# Reading a minibinder's interface with a DUF4185 protein

The binder covers a surface of strands and loops, rich in tryptophan and tyrosine, on a DUF4185 domain-containing protein from a candidate division WOR-3 bacterium. The 63-residue minibinder meets it with helices, loops and a short strand. All structures and binding effects here are computed, not measured.

Target: MVVFLFLICGPKIISPQKISKPIVVSSSPQHPSPYVGETLYYDDGSIYSAWAWYYGGRGWGYYFSTGTPNTTILAVGYRIYDTWPVPGLNTFTYRVTDWDGSAPSTTLDEGSITKTTGDWTWYDLPSAITDSDGDFCVFYIQEGNYPNCCGLSEDQAQEDPTPDWWTDGSSYGHGFPRNDFLIRVLIDSP

Starting binder: MTEEEIRERLLDWDEYPDPEEQRNVVRFVLLNARSEEEAEEYIEMFRRGGLFIHFPDSLLEKL

Predicted starting complex, target first:
Amino acid sequence: MVVFLFLICGPKIISPQKISKPIVVSSSPQHPSPYVGETLYYDDGSIYSAWAWYYGGRGWGYYFSTGTPNTTILAVGYRIYDTWPVPGLNTFTYRVTDWDGSAPSTTLDEGSITKTTGDWTWYDLPSAITDSDGDFCVFYIQEGNYPNCCGLSEDQAQEDPTPDWWTDGSSYGHGFPRNDFLIRVLIDSP
Amino acid sequence: MTEEEIRERLLDWDEYPDPEEQRNVVRFVLLNARSEEEAEEYIEMFRRGGLFIHFPDSLLEKL
Repeated sequence: MVVFLFLICGPKIISPQKISKPIVVSSSPQHPSPYVGETLYYDDGSIYSAWAWYYGGRGWGYYFSTGTPNTTILAVGYRIYDTWPVPGLNTFTYRVTDWDGSAPSTTLDEGSITKTTGDWTWYDLPSAITDSDGDFCVFYIQEGNYPNCCGLSEDQAQEDPTPDWWTDGSSYGHGFPRNDFLIRVLIDSP
Repeated sequence: MTEEEIRERLLDWDEYPDPEEQRNVVRFVLLNARSEEEAEEYIEMFRRGGLFIHFPDSLLEKL
């Protein structure tokens, strides 16, 4: 009669957590267009800590679901920590991926960004990406090994988990449930 | 979980961080985990590849 204890506890624990929907703001600081641009994010804008991997090539990102077919991705935004690590590095990699229904999938674009100190680093994609179903991911990828790297800012843990992911560069896994990295995306909302 | 238990779990990762860096990871878990399950999830992420955490001085002054 011990067998049913596993069935009662296991499945319900896996399912109950609510996943946060992204916050949507109708304009971008770096795209002064009266017609276009919604910024999507999960963070609260505060800097609670900064994180870095030992190895470069690893990173964090978010799944975004817009609910809008043919969403155009215009720019990516990151809050890089100003003064850590030391000596540091001035560059990191952005990566935009598709979504296969359960995980980040095909890389749609990636490249190196030079950070902005004292403010958000916004980067206009060289070519806007149109995503057919409006489901995609945006990643920060660390360049260089600690301490010769950037530090990515994150906020204080929130009540609900967010759809965050980590990567070792080639594979993706679920991230951590409640802390949010300061990663944002600018989209065109048709 | 206690500070000692967290530290013992983290001592098994590939590099042995300088004591201040290790202390910051332990501090993060103690301050942010709401349960032992959540603490285990934080610890597992941190062990995955040697994770470093920095707190702003302004935050440390409040602690």

Edits always refer to the binder, and each round is built on and compared with the running best.

## Round 1: L59I

What does branching this helix 4 side chain nearer the backbone do?

Result: L59I ranks higher and is carried forward. Leucine and isoleucine both pack against target Tyr48, so the contacts leave the gain unexplained.

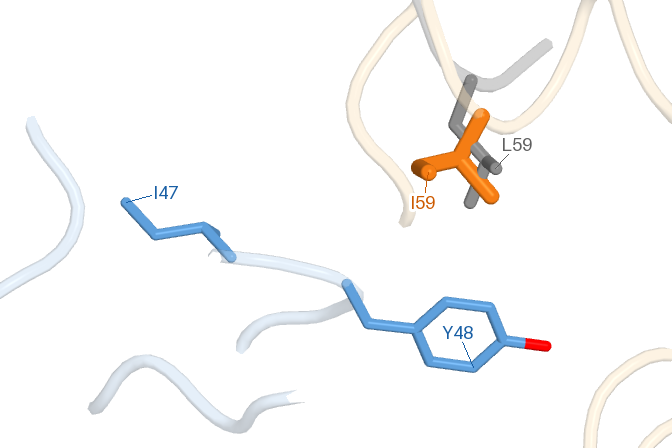
L59I, with the old side chain gray, the new one orange, and target Ile47 and Tyr48 blue. These views use one predicted model apiece and draw its polar contacts as dashes; the text counts only contacts that most of the models share.

## Round 2: E41M/H54I

How do hydrophobic replacements in helix 3 and the strand fare?

Result: The pair is predicted to be harmful. Position 41 moves from target Phe176 to His174. Position 54 trades its backbone hydrogen bond to target Ala50, and its packing on Tyr81 and Trp84, for contact with Trp51. Weakened strand pairing may matter, but neither edit is isolated.

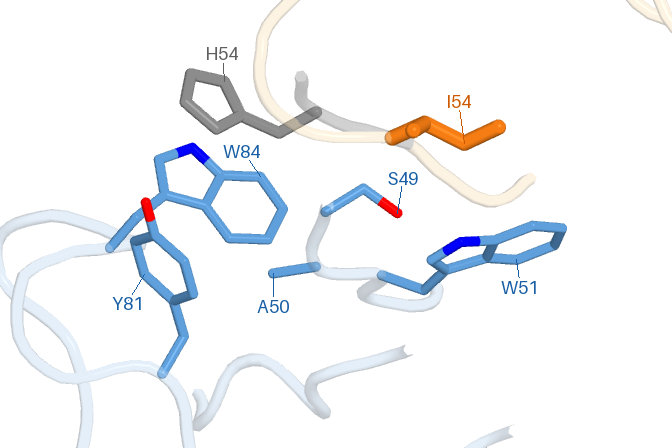
H54I with target Ala50, Trp51, Tyr81 and Trp84.

## Round 3: G50D

What happens when the glycine before the strand becomes aspartate?

Result: G50D ranks about level and is not kept. The hydrogen bond to target Tyr54 survives, plausibly because it uses only backbone atoms.

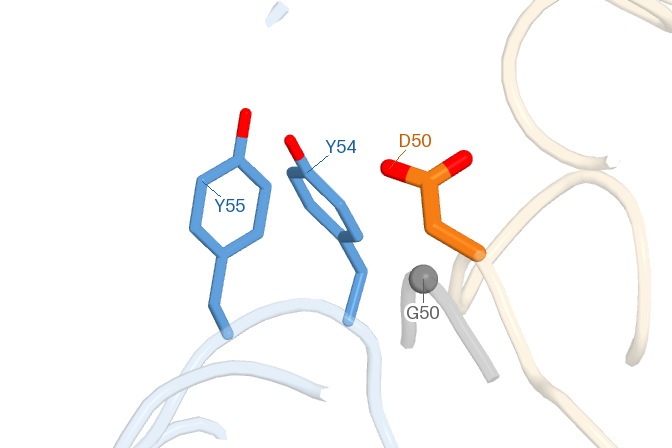
G50D beside target Tyr54 and Tyr55.

## Round 4: F28M

Can methionine replace a ring in helix 2?

Result: F28M ranks far lower. Binder Phe28 packs on target Tyr48 and Trp51, whereas methionine only grazes Phe176. The pose shifts, and binder Asn32 loses its hydrogen bond to target Tyr48. A flat ring probably seats the helix better than a flexible chain.

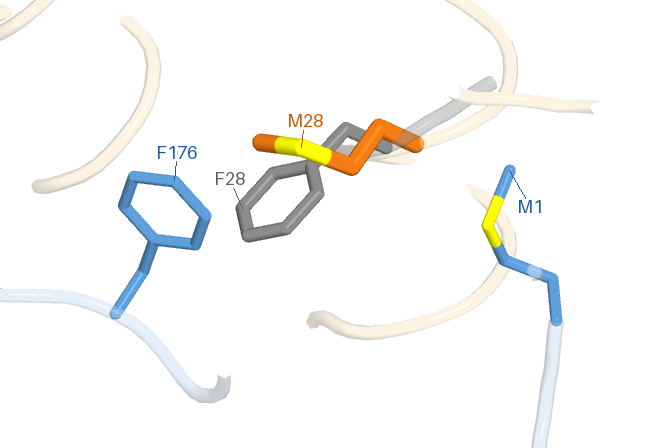
F28M with target Met1 and Phe176, the old binder overlaid on the new pose.

## Round 5: E5R/F46Y

What follows a charge reversal in helix 1 and an added hydroxyl in helix 3?

Result: Together they are predicted to be harmful. Position 5 has no stable target contact either way, while position 46 loses target Trp51. The binder shifts, giving up hydrogen bonds to target Tyr48 and Tyr146. The hydroxyl may suit this nonpolar contact poorly, though it is not tested alone.

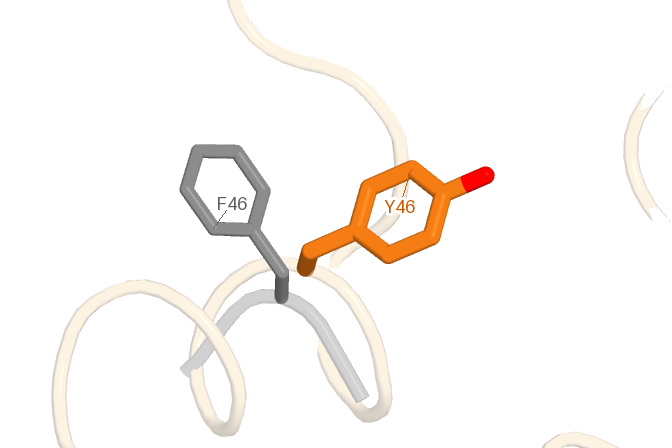
F46Y, with the old binder overlaid on the new pose.

## Round 6: E41L

Does it matter if this helix 3 glutamate becomes leucine?

Result: The edit is predicted to be harmless but is not adopted. Both side chains lie against target Phe176, suggesting that their carbon atoms supply the contact and the charge is dispensable.

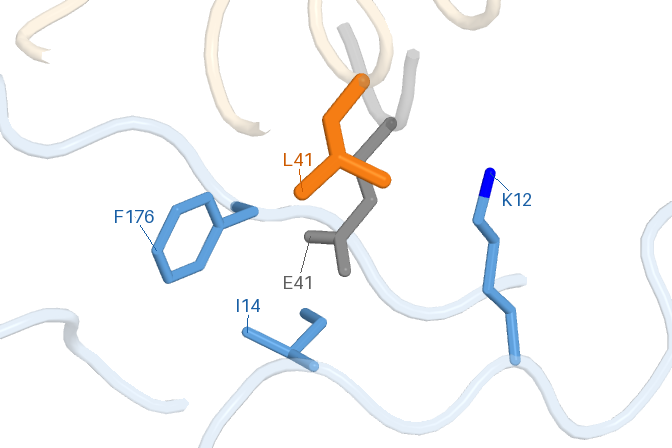
E41L near target Lys12, Ile14 and Phe176.

## Round 7: R34P

How does proline fare in the loop after helix 2?

Result: R34P ranks far lower. Binder Arg34 packs against target Arg178 despite their like charges. With proline, no reliable pose emerges, so lost packing and a constrained loop are only possible explanations.

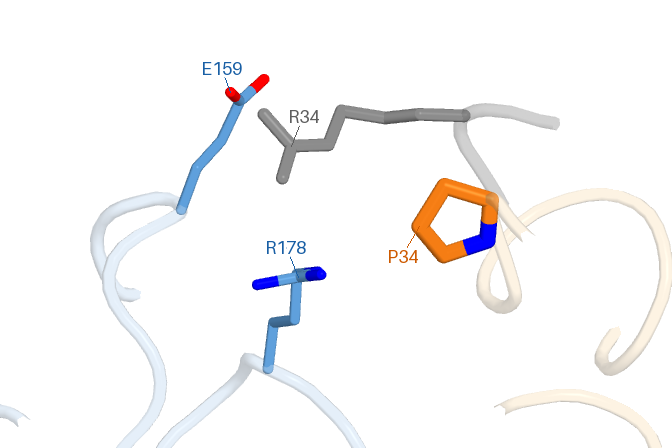
R34P with target Glu159 and Arg178.

## Round 8: E44D/F46H

What do a shorter acid and a polar ring do in helix 3?

Result: This variant ranks lower. Position 44 loses a faint contact with target Pro11, and position 46 again leaves Trp51. Both polar replacements for binder Phe46 thus lose that contact, although each comes with another edit.

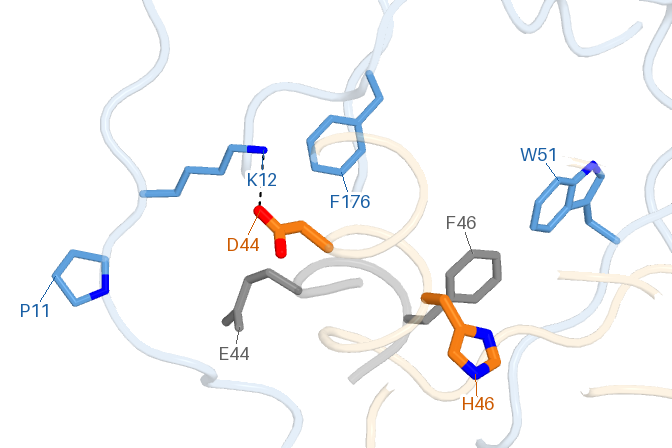
E44D/F46H with target Pro11, Lys12, Trp51 and Phe176.

## Round 9: F28Y

What does adding a hydroxyl to this helix 2 ring do?

Result: F28Y is predicted to be helpful and joins L59I in the running best. Tyrosine keeps the packing on target Tyr48 and Trp51 and adds hydrogen bonds to Glu154 and Asn179. Unlike methionine, it preserves the ring, and its hydroxyl finds polar partners, which likely explains the gain.

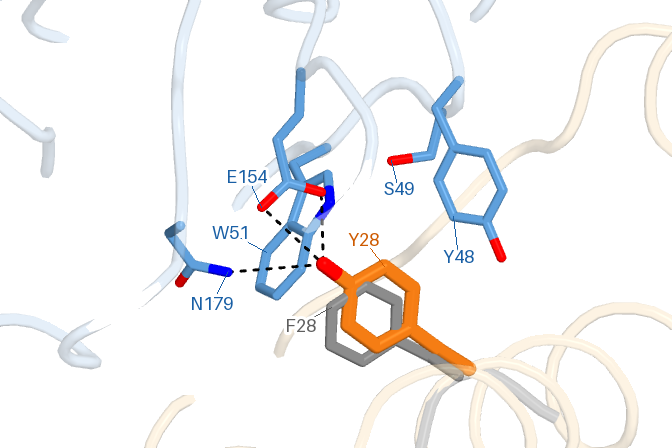
F28Y among target Tyr48, Trp51, Glu154 and Asn179.

## Round 10: G49P/L51Y

How do proline at the end of helix 3 and tyrosine in the strand fare?

Result: The combination ranks far lower. Proline packs on target Trp53 and Arg58 but loses glycine's backbone hydrogen bond to Arg58. Tyrosine keeps leucine's contacts with target Trp51, Trp53 and Trp60 and reaches Phe176, which binder Tyr42 leaves. Backbone strain or crowding could outweigh the added contacts.

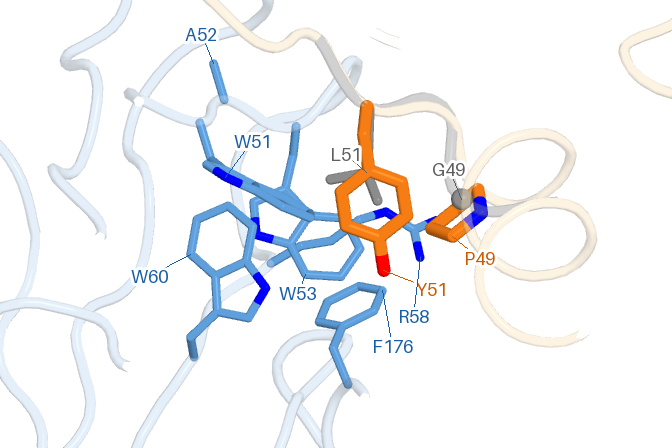
G49P/L51Y with target Trp51, Trp53, Arg58, Trp60 and Phe176.

## Round 11: F52L

Does this strand position need a ring?

Result: F52L is predicted to be harmless and is not kept. Leucine retains the backbone bond to target Ala52 and the packing on Tyr54, Trp84 and Tyr146, so hydrophobic bulk appears sufficient.

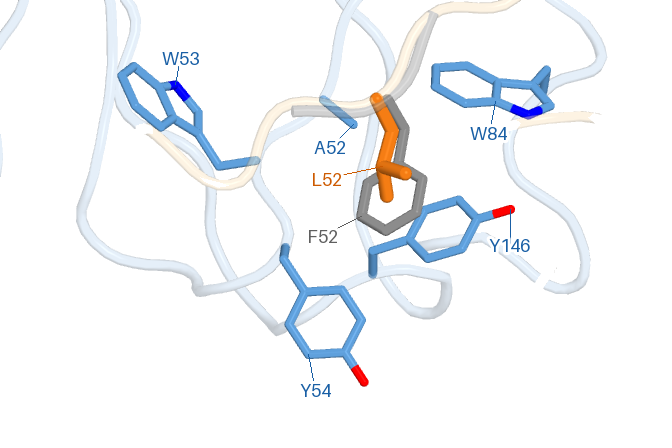
F52L with target Ala52, Tyr54, Trp84 and Tyr146.

## Round 12: G50D/I53V

What if the loop aspartate comes with a smaller strand residue?

Result: The pair ranks higher, and both edits are carried forward. Position 50 still bonds to the backbone of target Tyr54, and valine, like isoleucine, packs on Trp51. These contacts do not explain the gain. G50D alone was neutral, which hints at valine, but that test preceded F28Y.

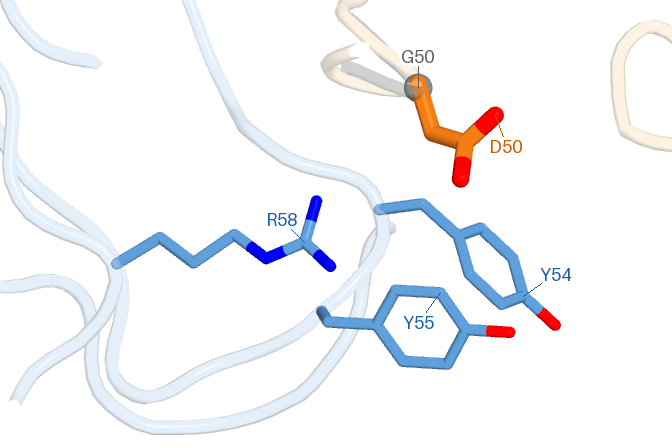
G50D near target Tyr54, Tyr55 and Arg58.

## Round 13: H54F

What happens when the strand's histidine becomes phenylalanine?

Result: The ranking holds steady, and histidine stays. Either ring packs on target Tyr81 and Trp84 with the backbone bond to Ala50 intact, so histidine's nitrogens seem unnecessary.

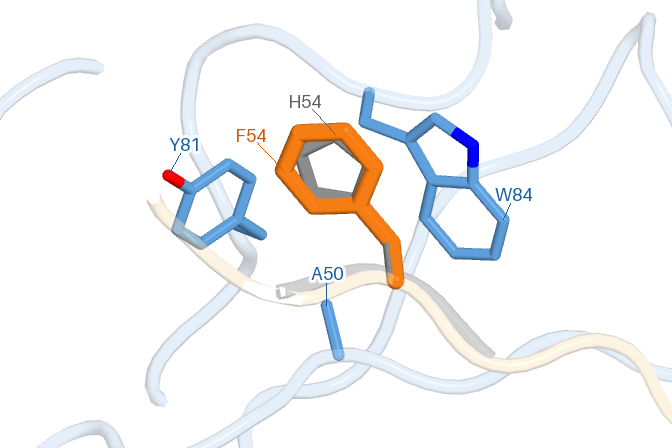
H54F with target Ala50, Tyr81 and Trp84.

## Round 14: N32Q/P56I

What do a longer amide in helix 2 and isoleucine after the strand do?

Result: They are predicted to be very harmful. Glutamine still touches target Tyr48 but loses asparagine's hydrogen bond to it. Position 56 keeps target Tyr81 while exchanging Tyr48 for Ile47. Both edits loosen the modelled hold on Tyr48, so either may be responsible.

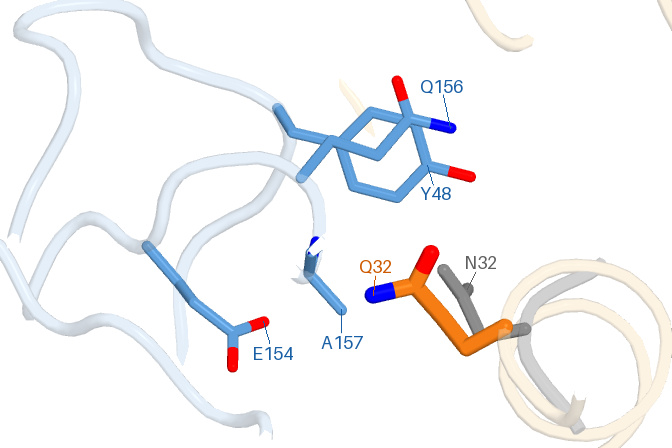
N32Q with target Tyr48, Glu154, Gln156 and Ala157.

## Round 15: H54Y

And what of tyrosine at position 54?

Result: H54Y is predicted to be harmless and is not adopted. Contacts with target Ala50, Tyr81 and Trp84 persist, as with every ring tried here. Binder Arg34 gains a salt bridge to target Glu159 without lifting the ranking.

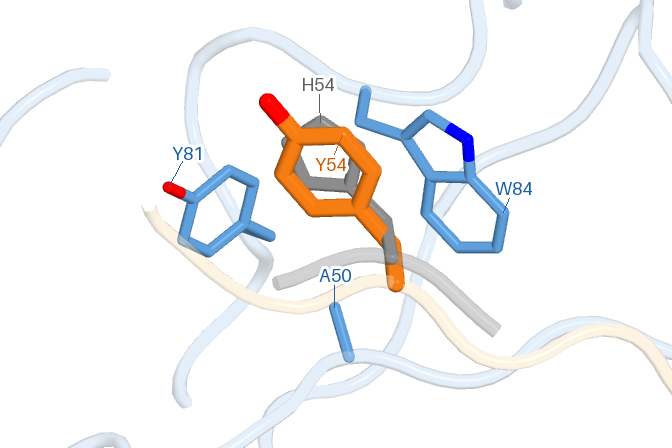
H54Y with target Ala50, Tyr81 and Trp84.

## Round 16: R48E/F52L

How does a charge reversal in helix 3 combine with the strand leucine?

Result: The variant ranks about the same and is set aside. Binder position 48 only brushes the target, at Arg58 before and at Phe4 and Leu5 after, so its charge probably matters little. Leucine again preserves phenylalanine's contacts.

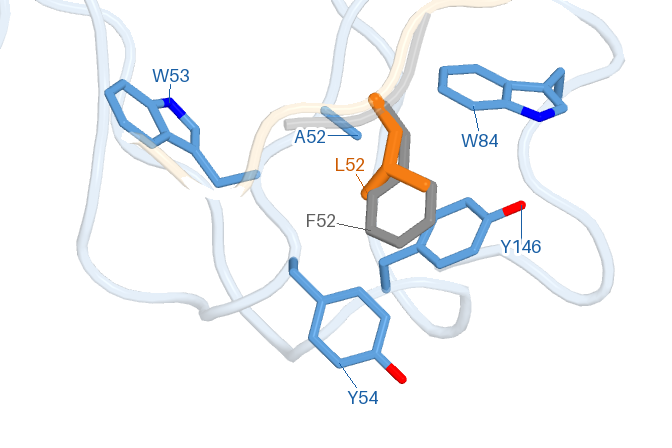
F52L beside target Ala52, Tyr54, Trp84 and Tyr146.

## Round 17: I59H

What does a polar ring do in helix 4?

Result: I59H ranks lower. Histidine keeps the packing on target Tyr48 and adds a hydrogen bond to its backbone. That bond may not repay the cost of shielding a polar group from water.

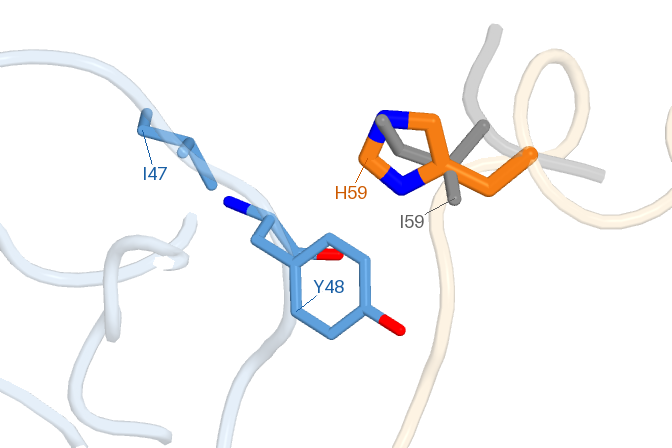
I59H next to target Ile47 and Tyr48.

## The best design: F28Y/G50D/I53V/L59I

The round 12 design is the overall best. It ranks far higher than the start, and its interface is predicted with confidence.

Final binder: MTEEEIRERLLDWDEYPDPEEQRNVVRYVLLNARSEEEAEEYIEMFRRGDLFVHFPDSILEKL

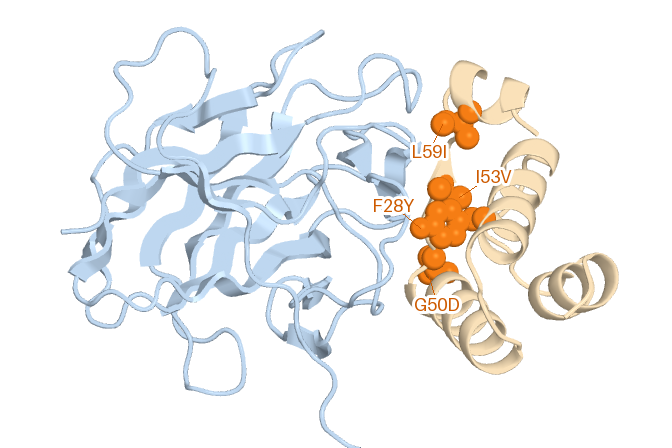
The final complex, with the target pale blue, the binder pale orange, and side chains that differ from the start as orange spheres.

## What this target wants

The predictions favor a binder that pairs its backbone with target Ala50, Ala52 and Tyr54 while covering the surrounding aromatic rings. Along the binder's strand, the favored design has leucine at 51, phenylalanine at 52 (leucine does as well), valine at 53 and a ring at 54.

Binder position 28 is best served by tyrosine, which packs on target Tyr48 and Trp51 and bonds to Glu154. Binder Asn32, Pro56 and Ile59 also gather around target Tyr48, with isoleucine preferred to leucine or histidine at 59. Binder Phe46 covers target Trp51, and binder Arg34 rests against target Arg178. Binder positions 41, 48 and 50 appear more tolerant.

The predictions disfavor methionine at binder position 28 and proline at 34. Polar rings at 46, E41M/H54I, G49P/L51Y and N32Q/P56I also warrant caution, though these changes were tested only in pairs.